# Reading a nanobody interface on a Fis family regulator

Target, a Fis family transcriptional regulator from Gammaproteobacteria (possibly a single domain): MKLSKTNQKIDNNVCKALTIACETSLHDVAGFVWLTHRANYTNFPASLVITCVFNTDEEVTVMKAQQQDEVLRASIQKQLLKIGVVVKNIKLCVRFDSEEACLHQHRGQWPERLALRVVKQKPNARRVH

Starting nanobody (VHH): AVQLQASGGGFVQPGGSLRLSCAASGFTFTSYTMGWFRQAPGKEREFVSAILRFGGRAYYADSVKGRFTISRDNSKNTVYLQMNSLRAEDTATYYCAALNGYGFSSPSAYQYWGQGTQVTVSS

Computed backbone of the complex, before any changes:
């Protein structure tokens, strides 16, 4: 993927933010293993998707039951704000997944699984009423 | 096509040093965390070291900390592992791997793998 100099600077800043958020979350959130991001920098930050990966589906369920998903989202949002990235809906931006699910559904092939998880955020059309 | 070409292995006496190299092609190198893993016969593949995509921050398994140094040269799309004070238990096939993401120790997270280079430490 080739980026313009401007988009490379944006991506570098996102990488700085997510590195810090990842390091914090590896210490603070049990079962968390790694995260990745995808973005189309011609539609940024609306296109930003961050996938946080755990070993098992059970770990994801437990993490949500303990409200650790809010901890992960808050850590990511904090670091994005420090670089001037304001995400409209952090809950749609930050998603949770597992190695177990990727193995079962995509034979462990993360590039394939992550490409299929591109989901447009719903427009707020009902709120116009 | 993605390729990771590991080299620099060999036969060395205990206490000796080796420098492994892993040349990468087929992806944007600066977007990837690069890692080194190793596997001895009859054992599971284990984490050795990783260097994150930005800032050169590095992580090490406890068994190699202080003896091994990971580095990357983004102009050459190459990651290195300097291995000093080698021991017999360091004998293994060493694999480089690439992860488009943040995190470092889980082999299942890495999307691309090299064929490996053999390191043998024996008197």
């Amino acid at each position: 993927m080739k980026l313009s100099k401007t988009n490379q600077k944006i991506d570098n800043n996102v990488c700085k933010a997510l590195t810090i958020a990842c390091e914090t979350s590896l210490h603070d959130v049990a079962g968390f293993v790694w995260l990745t991001h995808r973005a189309n920098y011609t539609n940024f930050p609306a296109s930003l998707v961050i996938t946080c990966v755990f070993n098992t589906d059970e770990e994801v369920t437990v993490m949500k039951a303990q409200q650790q998903d809010e901890v992960l989202r808050a850590s990511i949002q904090k670091q994005l704000l420090k670089i001037g990235v304001v995400v409209k809906n952090i809950k749609l931006c930050v998603r949770f997944d597992s190695e177990e699910a990727c193995l079962h559904q995509h034979r462990g092939q993360w590039p394939e699984r992550l490409a299929l998880r591109v989901v447009k955020q719903k427009p707020n059309a009902r709120r116009v009423h | 096509a993605v390729q990771l070409q590991a080299s620099g292995g060999g036969f060395v006496q205990p206490g000796g040093s080796l420098r492994l190299s892993c040349a990468a092609s087929g992806f944007t190198f600066t977007s990837y965390t690069m890692g080194w893993f190793r596997q001895a016969p009859g054992k599971e593949r284990e984490f050795v070291s990783a260097i994150l995509r930005f800032g050169g921050r590095a992580y090490y398994a406890d068994s190699v900390k202080g003896r091994f140094t990971i580095s990357r040269d983004n102009s050459k799309n190459t990651v290195y592992l300097q291995m000093n004070s080698l021991r017999a238990e360091d004998t293994a096939t060493y694999y480089c791997a690439a992860l488009n993401g943040y995190g470092f120790s889980s082999p299942s997270a890495y999307q691309y793998w090299g064929q490996g280079t053999q390191v043998t430490v024996s008197s």

The site on the target combines a helical face, running from N12 to L26, with a strand from V33 to H37. Residues are numbered sequentially along each chain, not by an antibody scheme. Nothing here is measured in a laboratory: the structures and all changes in binding are computed predictions.

Each step makes one replacement in the current lead, the best design up to that point.

## Step 1: R53L

Problem: What does R53L, in the binder's CDR2, do?

Solution: Affinity is expected to stay about the same, so the starting design remains the lead. Leucine keeps arginine's contact with target C15 but gives up the salt bridge to target D11, and binder Y102 stops leaning on target H37. The salt bridge appears dispensable.

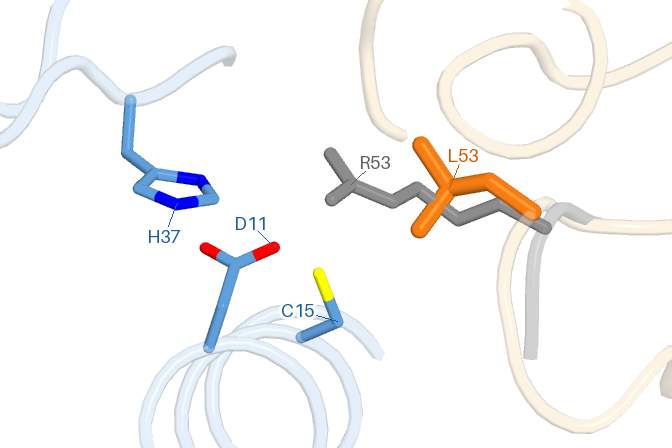
R53L with target D11, C15 and H37; the old side chain is gray, the new one orange and the target residues blue. Throughout, dashed lines are the polar contacts of just the one model drawn; the text follows the consensus of the predictions, so the two can differ.

## Step 2: A109F

Problem: How does A109F in CDR3 fare?

Solution: It is expected to reduce affinity greatly and is dropped. Alanine rests against target W34, whereas with phenylalanine the binder cannot be placed reliably. There may be room for a methyl group but not a ring.

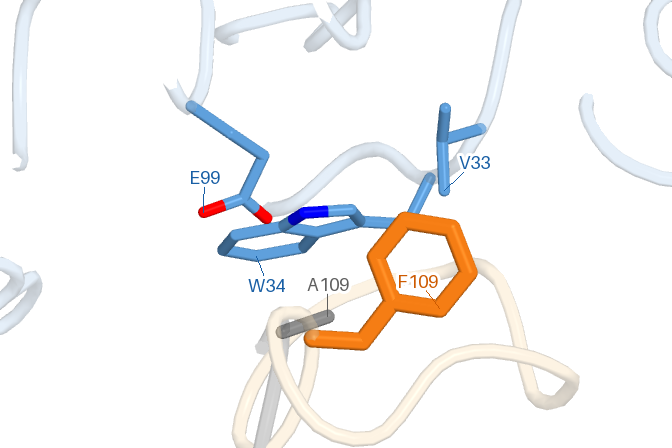
A109F laid onto the earlier design's pose, with target V33, W34 and E99.

## Step 3: A109Y

Problem: What happens with A109Y at the same position?

Solution: This too is expected to reduce affinity sharply, and alanine stays. No dependable binding geometry emerges. Tyrosine's hydroxyl offers no rescue, which suggests that bulk beside target W34 is the difficulty.

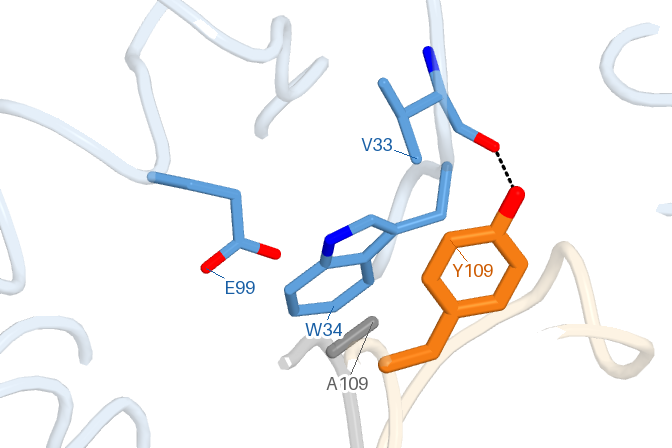
A109Y with target V33, W34 and E99.

## Step 4: Y102R

Problem: What follows from Y102R in CDR3?

Solution: A large loss of affinity is expected, so tyrosine is retained. It nestles between target helix residues C15, L18, T19 and C22 and strand residues L35, T36 and H37, hydrogen bonding to H37 and pairing backbones with L35. The arginine variant has no trustworthy pose, probably because a flexible, charged side chain suits this largely nonpolar groove poorly.

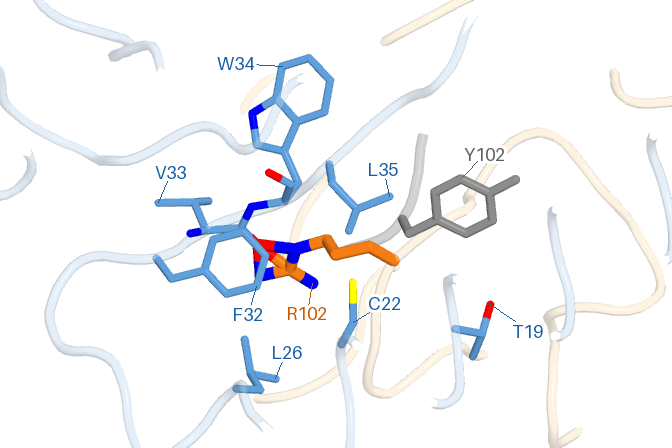
Y102R with target residues including T19, C22, W34 and L35.

## Step 5: R53H

Problem: How does the design respond to R53H in CDR2?

Solution: The replacement is expected to enhance affinity greatly, and this variant becomes the current lead. Histidine loses the salt bridge to target D11 and only grazes target C15, while binder S108 gains a hydrogen bond to target N55. Removing arginine cannot be the whole story, since leucine does that too. The contacts do not clearly explain so large a gain.

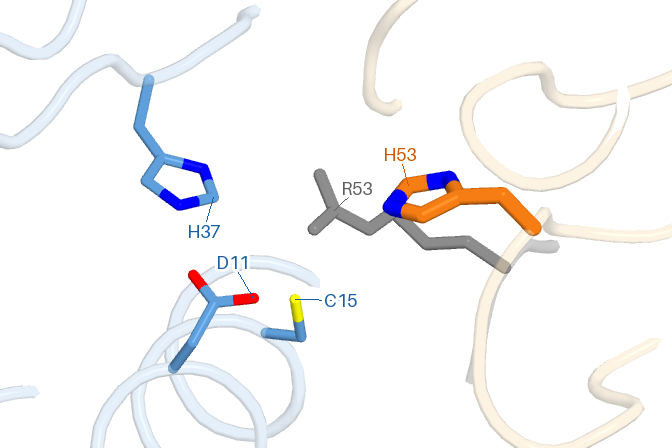
R53H with target D11, C15 and H37.

## Step 6: S108N

Problem: With H53 in place, what does S108N in CDR3 do?

Solution: Predicted affinity is essentially unchanged, and serine stays. Both side chains hydrogen bond to target N55, so either small polar residue seems able to serve.

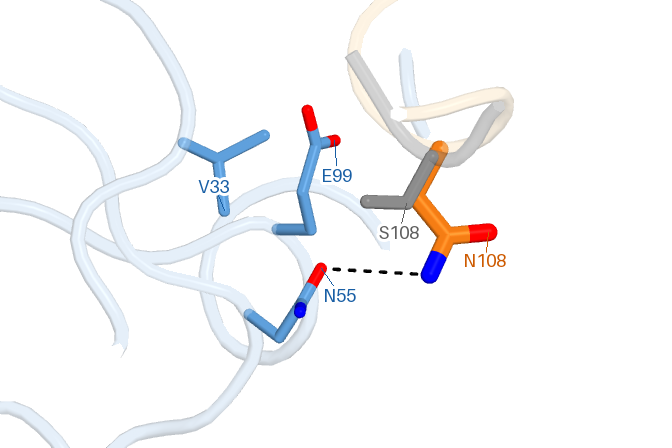
S108N with target V33, N55 and E99.

## Step 7: Y59E

Problem: What is the effect of Y59E in CDR2?

Solution: It is expected to reduce affinity and is set aside. Tyrosine lies against target E23 and hydrogen bonds to it. Glutamate instead brings a negative charge close to that acidic residue, probably trading attraction for repulsion.

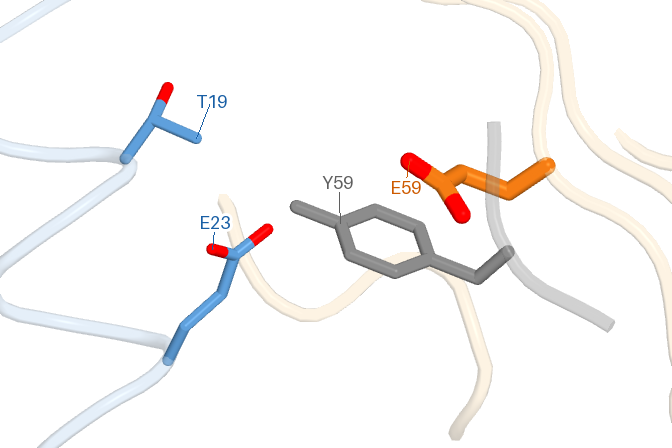
Y59E with target T19 and E23.

## Step 8: G103A

Problem: How does G103A in CDR3 compare with the current lead?

Solution: One added methyl group is expected to reduce affinity steeply, so glycine remains. Glycine skims target C22, L26, V33 and W34, while alanine presses on W34. The loop may need to pass very close to the target here, or to adopt a backbone shape that favors glycine.

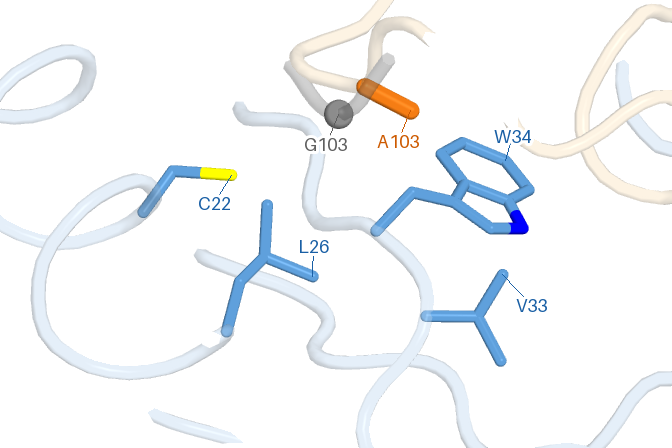
G103A with target C22, L26, V33 and W34.

## Step 9: G101W

Problem: What comes of G101W in CDR3?

Solution: Affinity is expected to fall a long way, and the variant is discarded. Glycine brushes target W34, L35 and T36; tryptophan reaches more fully onto target W34, T36 and L114. However, the binder shifts: its L99 leaves target W34, its F104 leaves target L26, and its S108 loses the bond to target N55. The large ring seems to gain contacts by displacing others.

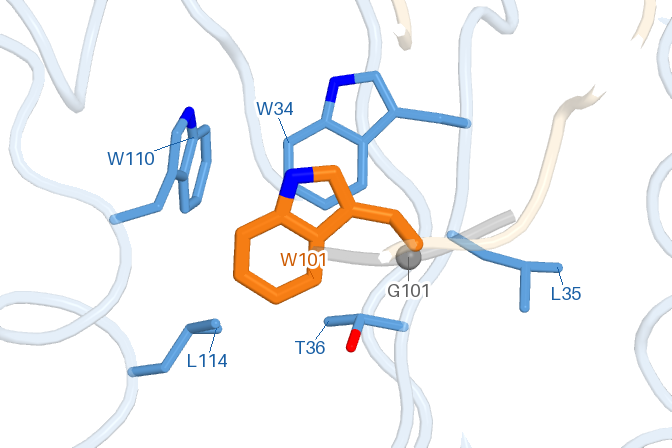
G101W with target W34, L35, T36, W110 and L114.

## Step 10: N100H

Problem: Does N100H in CDR3 alter the prediction?

Solution: Yes, it is expected to reduce affinity greatly, so asparagine is kept. The backbone hydrogen bond to target T36 survives, histidine meets target H37, and binder R57 settles against target E23. Binder F104, though, loses target L26. That loss may contribute, but the contacts leave the size of the drop unexplained.

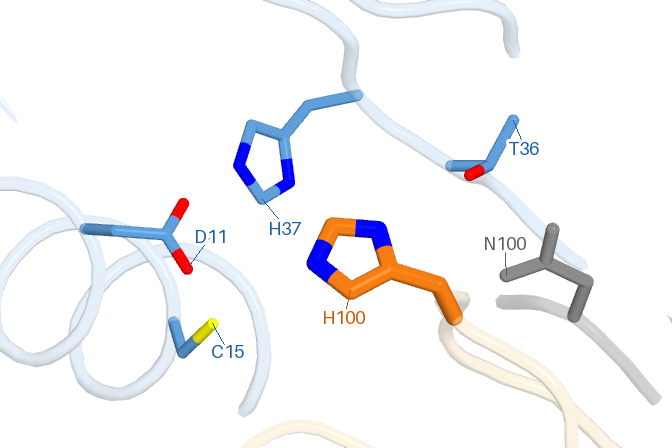
N100H with target D11, C15, T36 and H37.

## Step 11: Q111Y

Problem: Where does Q111Y in CDR3 leave the design?

Solution: Much weaker binding is expected, and the current lead stands. Glutamine touches target W110, while tyrosine spreads over target W34, W110 and P111. Meanwhile binder F104 parts from target L26, and binder S108 from target N55. As in step 9, a new ring may unsettle the rest of CDR3.

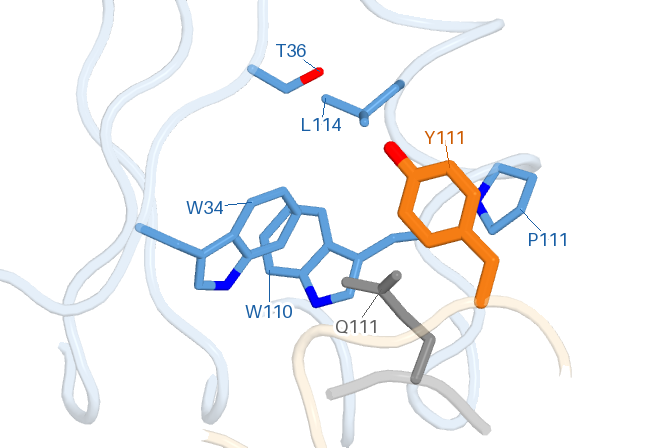
Q111Y with target W34, T36, W110, P111 and L114.

## Step 12: Y102F

Problem: What does Y102F in CDR3 do?

Solution: It is expected to leave affinity about level, and tyrosine stays. Phenylalanine keeps the contacts with target C15, L18, T19, C22 and L35, including the backbone pairing, but loses those with target T36 and H37. Read alongside Y102R, this suggests that the ring matters much more than the hydrogen bond to H37.

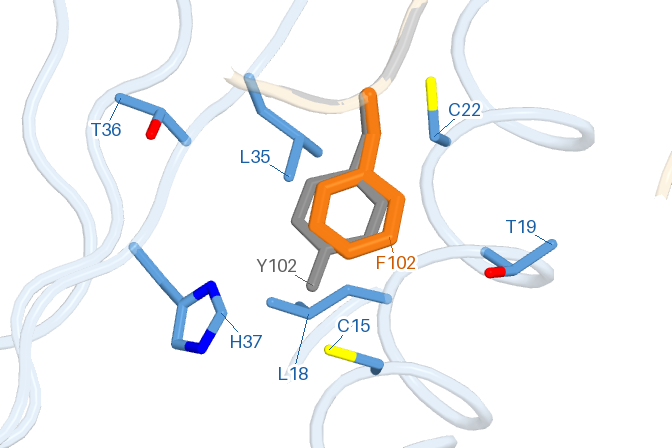
Y102F with target C15, L18, T19, C22, L35, T36 and H37.

## Step 13: G103I

Problem: How does G103I in CDR3 turn out?

Solution: Isoleucine is expected to reduce affinity severely and is not adopted. Where glycine slips past target C22, L26, V33 and W34, the branched side chain yields no credible arrangement of the complex. Together with G103A, this points to a need for glycine's small size or flexibility.

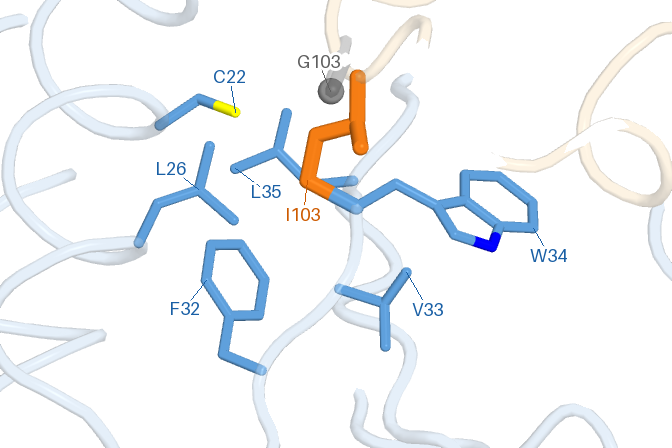
G103I with target residues including C22, L26, V33 and W34.

## Step 14: R57I

Problem: What is the result of R57I in CDR2?

Solution: It is expected to enhance affinity and joins R53H in the current lead. Arginine's salt bridge to target E23 gives way to isoleucine resting on target K16, plausibly along the lysine's nonpolar stem.

The binder also moves. Its Y59 gives up target E23, hydrogen bond included, for target T19, which binder L52 releases. Binder F104 gains contact with T19 and a backbone hydrogen bond to E23. The benefit may come from this reseating as much as from isoleucine's own contact.

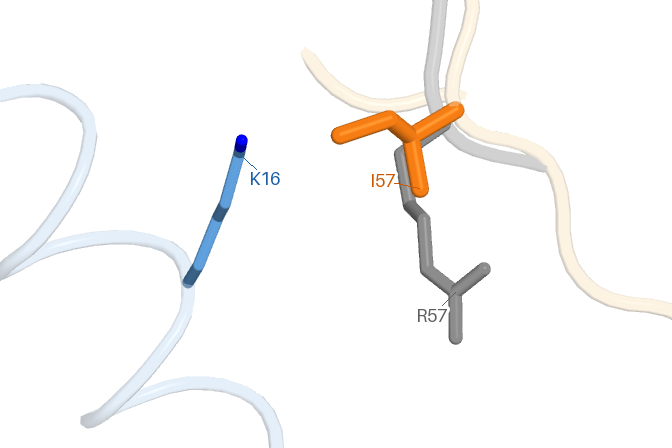
R57I with target K16, the old binder laid onto the new pose.

## Step 15: Y112F

Problem: With H53 and I57 in place, how does Y112F in CDR3 fare?

Solution: Little change in affinity is expected, so the current lead holds. Tyrosine makes only glancing contact with target V128, and phenylalanine has no consistent partner. The hydroxyl appears to add little.

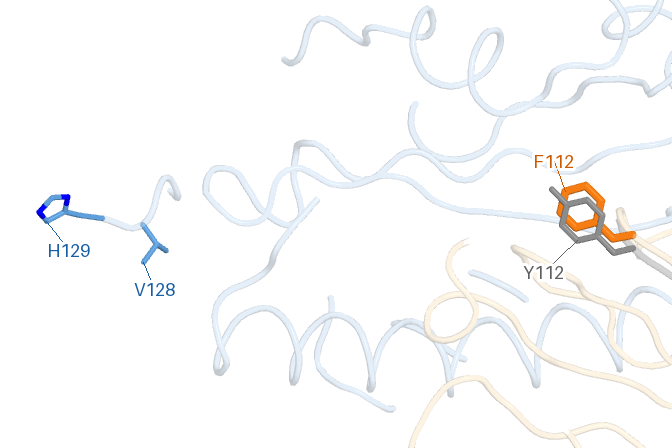
Y112F with target V128 and H129.

## Step 16: Y112A

Problem: What happens when Y112A removes that ring?

Solution: Expected affinity again holds roughly steady, and tyrosine is retained. The faint touch on target V128 goes, with no lasting contact in its place. This side chain seems peripheral to the interface.

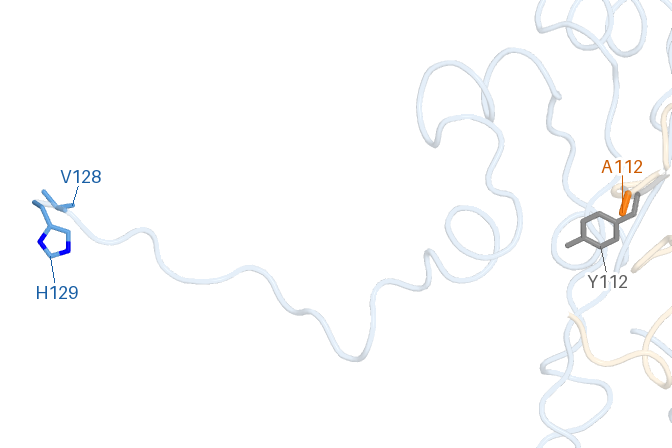
Y112A with target V128 and H129.

## The resulting design

The best design overall carries R53H and R57I. Its interface is modelled with confidence, and it is expected to bind far more strongly than the starting nanobody.

Final sequence: AVQLQASGGGFVQPGGSLRLSCAASGFTFTSYTMGWFRQAPGKEREFVSAILHFGGIAYYADSVKGRFTISRDNSKNTVYLQMNSLRAEDTATYYCAALNGYGFSSPSAYQYWGQGTQVTVSS

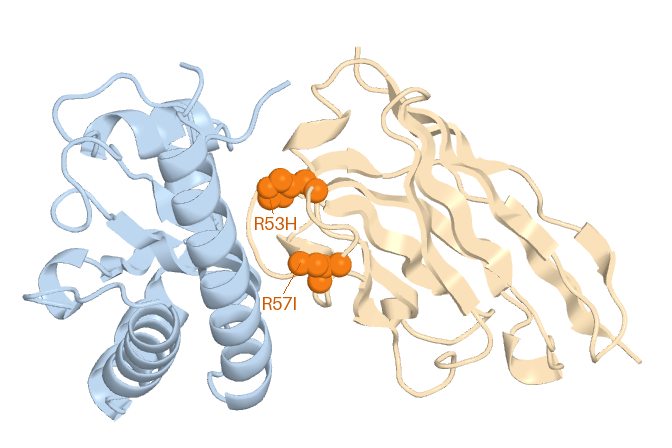
The whole final complex, with the target pale blue, the binder pale orange and the side chains of R53H and R57I as orange spheres.

## What this target wants from a binder

The predictions favor an aromatic anchor at binder position 102, tyrosine or phenylalanine, lying between the target's helix and strand with its backbone paired to target L35. Around it they favor compact residues: glycine at 101 and 103, asparagine at 100, and alanine at 109 against target W34. In the final pose, binder F104 and S105 engage target E23 and binder S106 covers target L26, although no replacement tests these three.

In CDR2, the predictions favor histidine at 53 near target C15, nonpolar isoleucine at 57 against target K16, and tyrosine over glutamate at 59. Binder F54, also untested, lies along the same helix. Neither starting salt bridge appears necessary, and binder positions 108 and 112 tolerate the replacements tried.

The changes to avoid are arginine in the anchor's groove, a negative charge beside target E23, and added bulk at binder positions 100, 101, 103, 109 or 111, even when the larger side chain makes new contacts.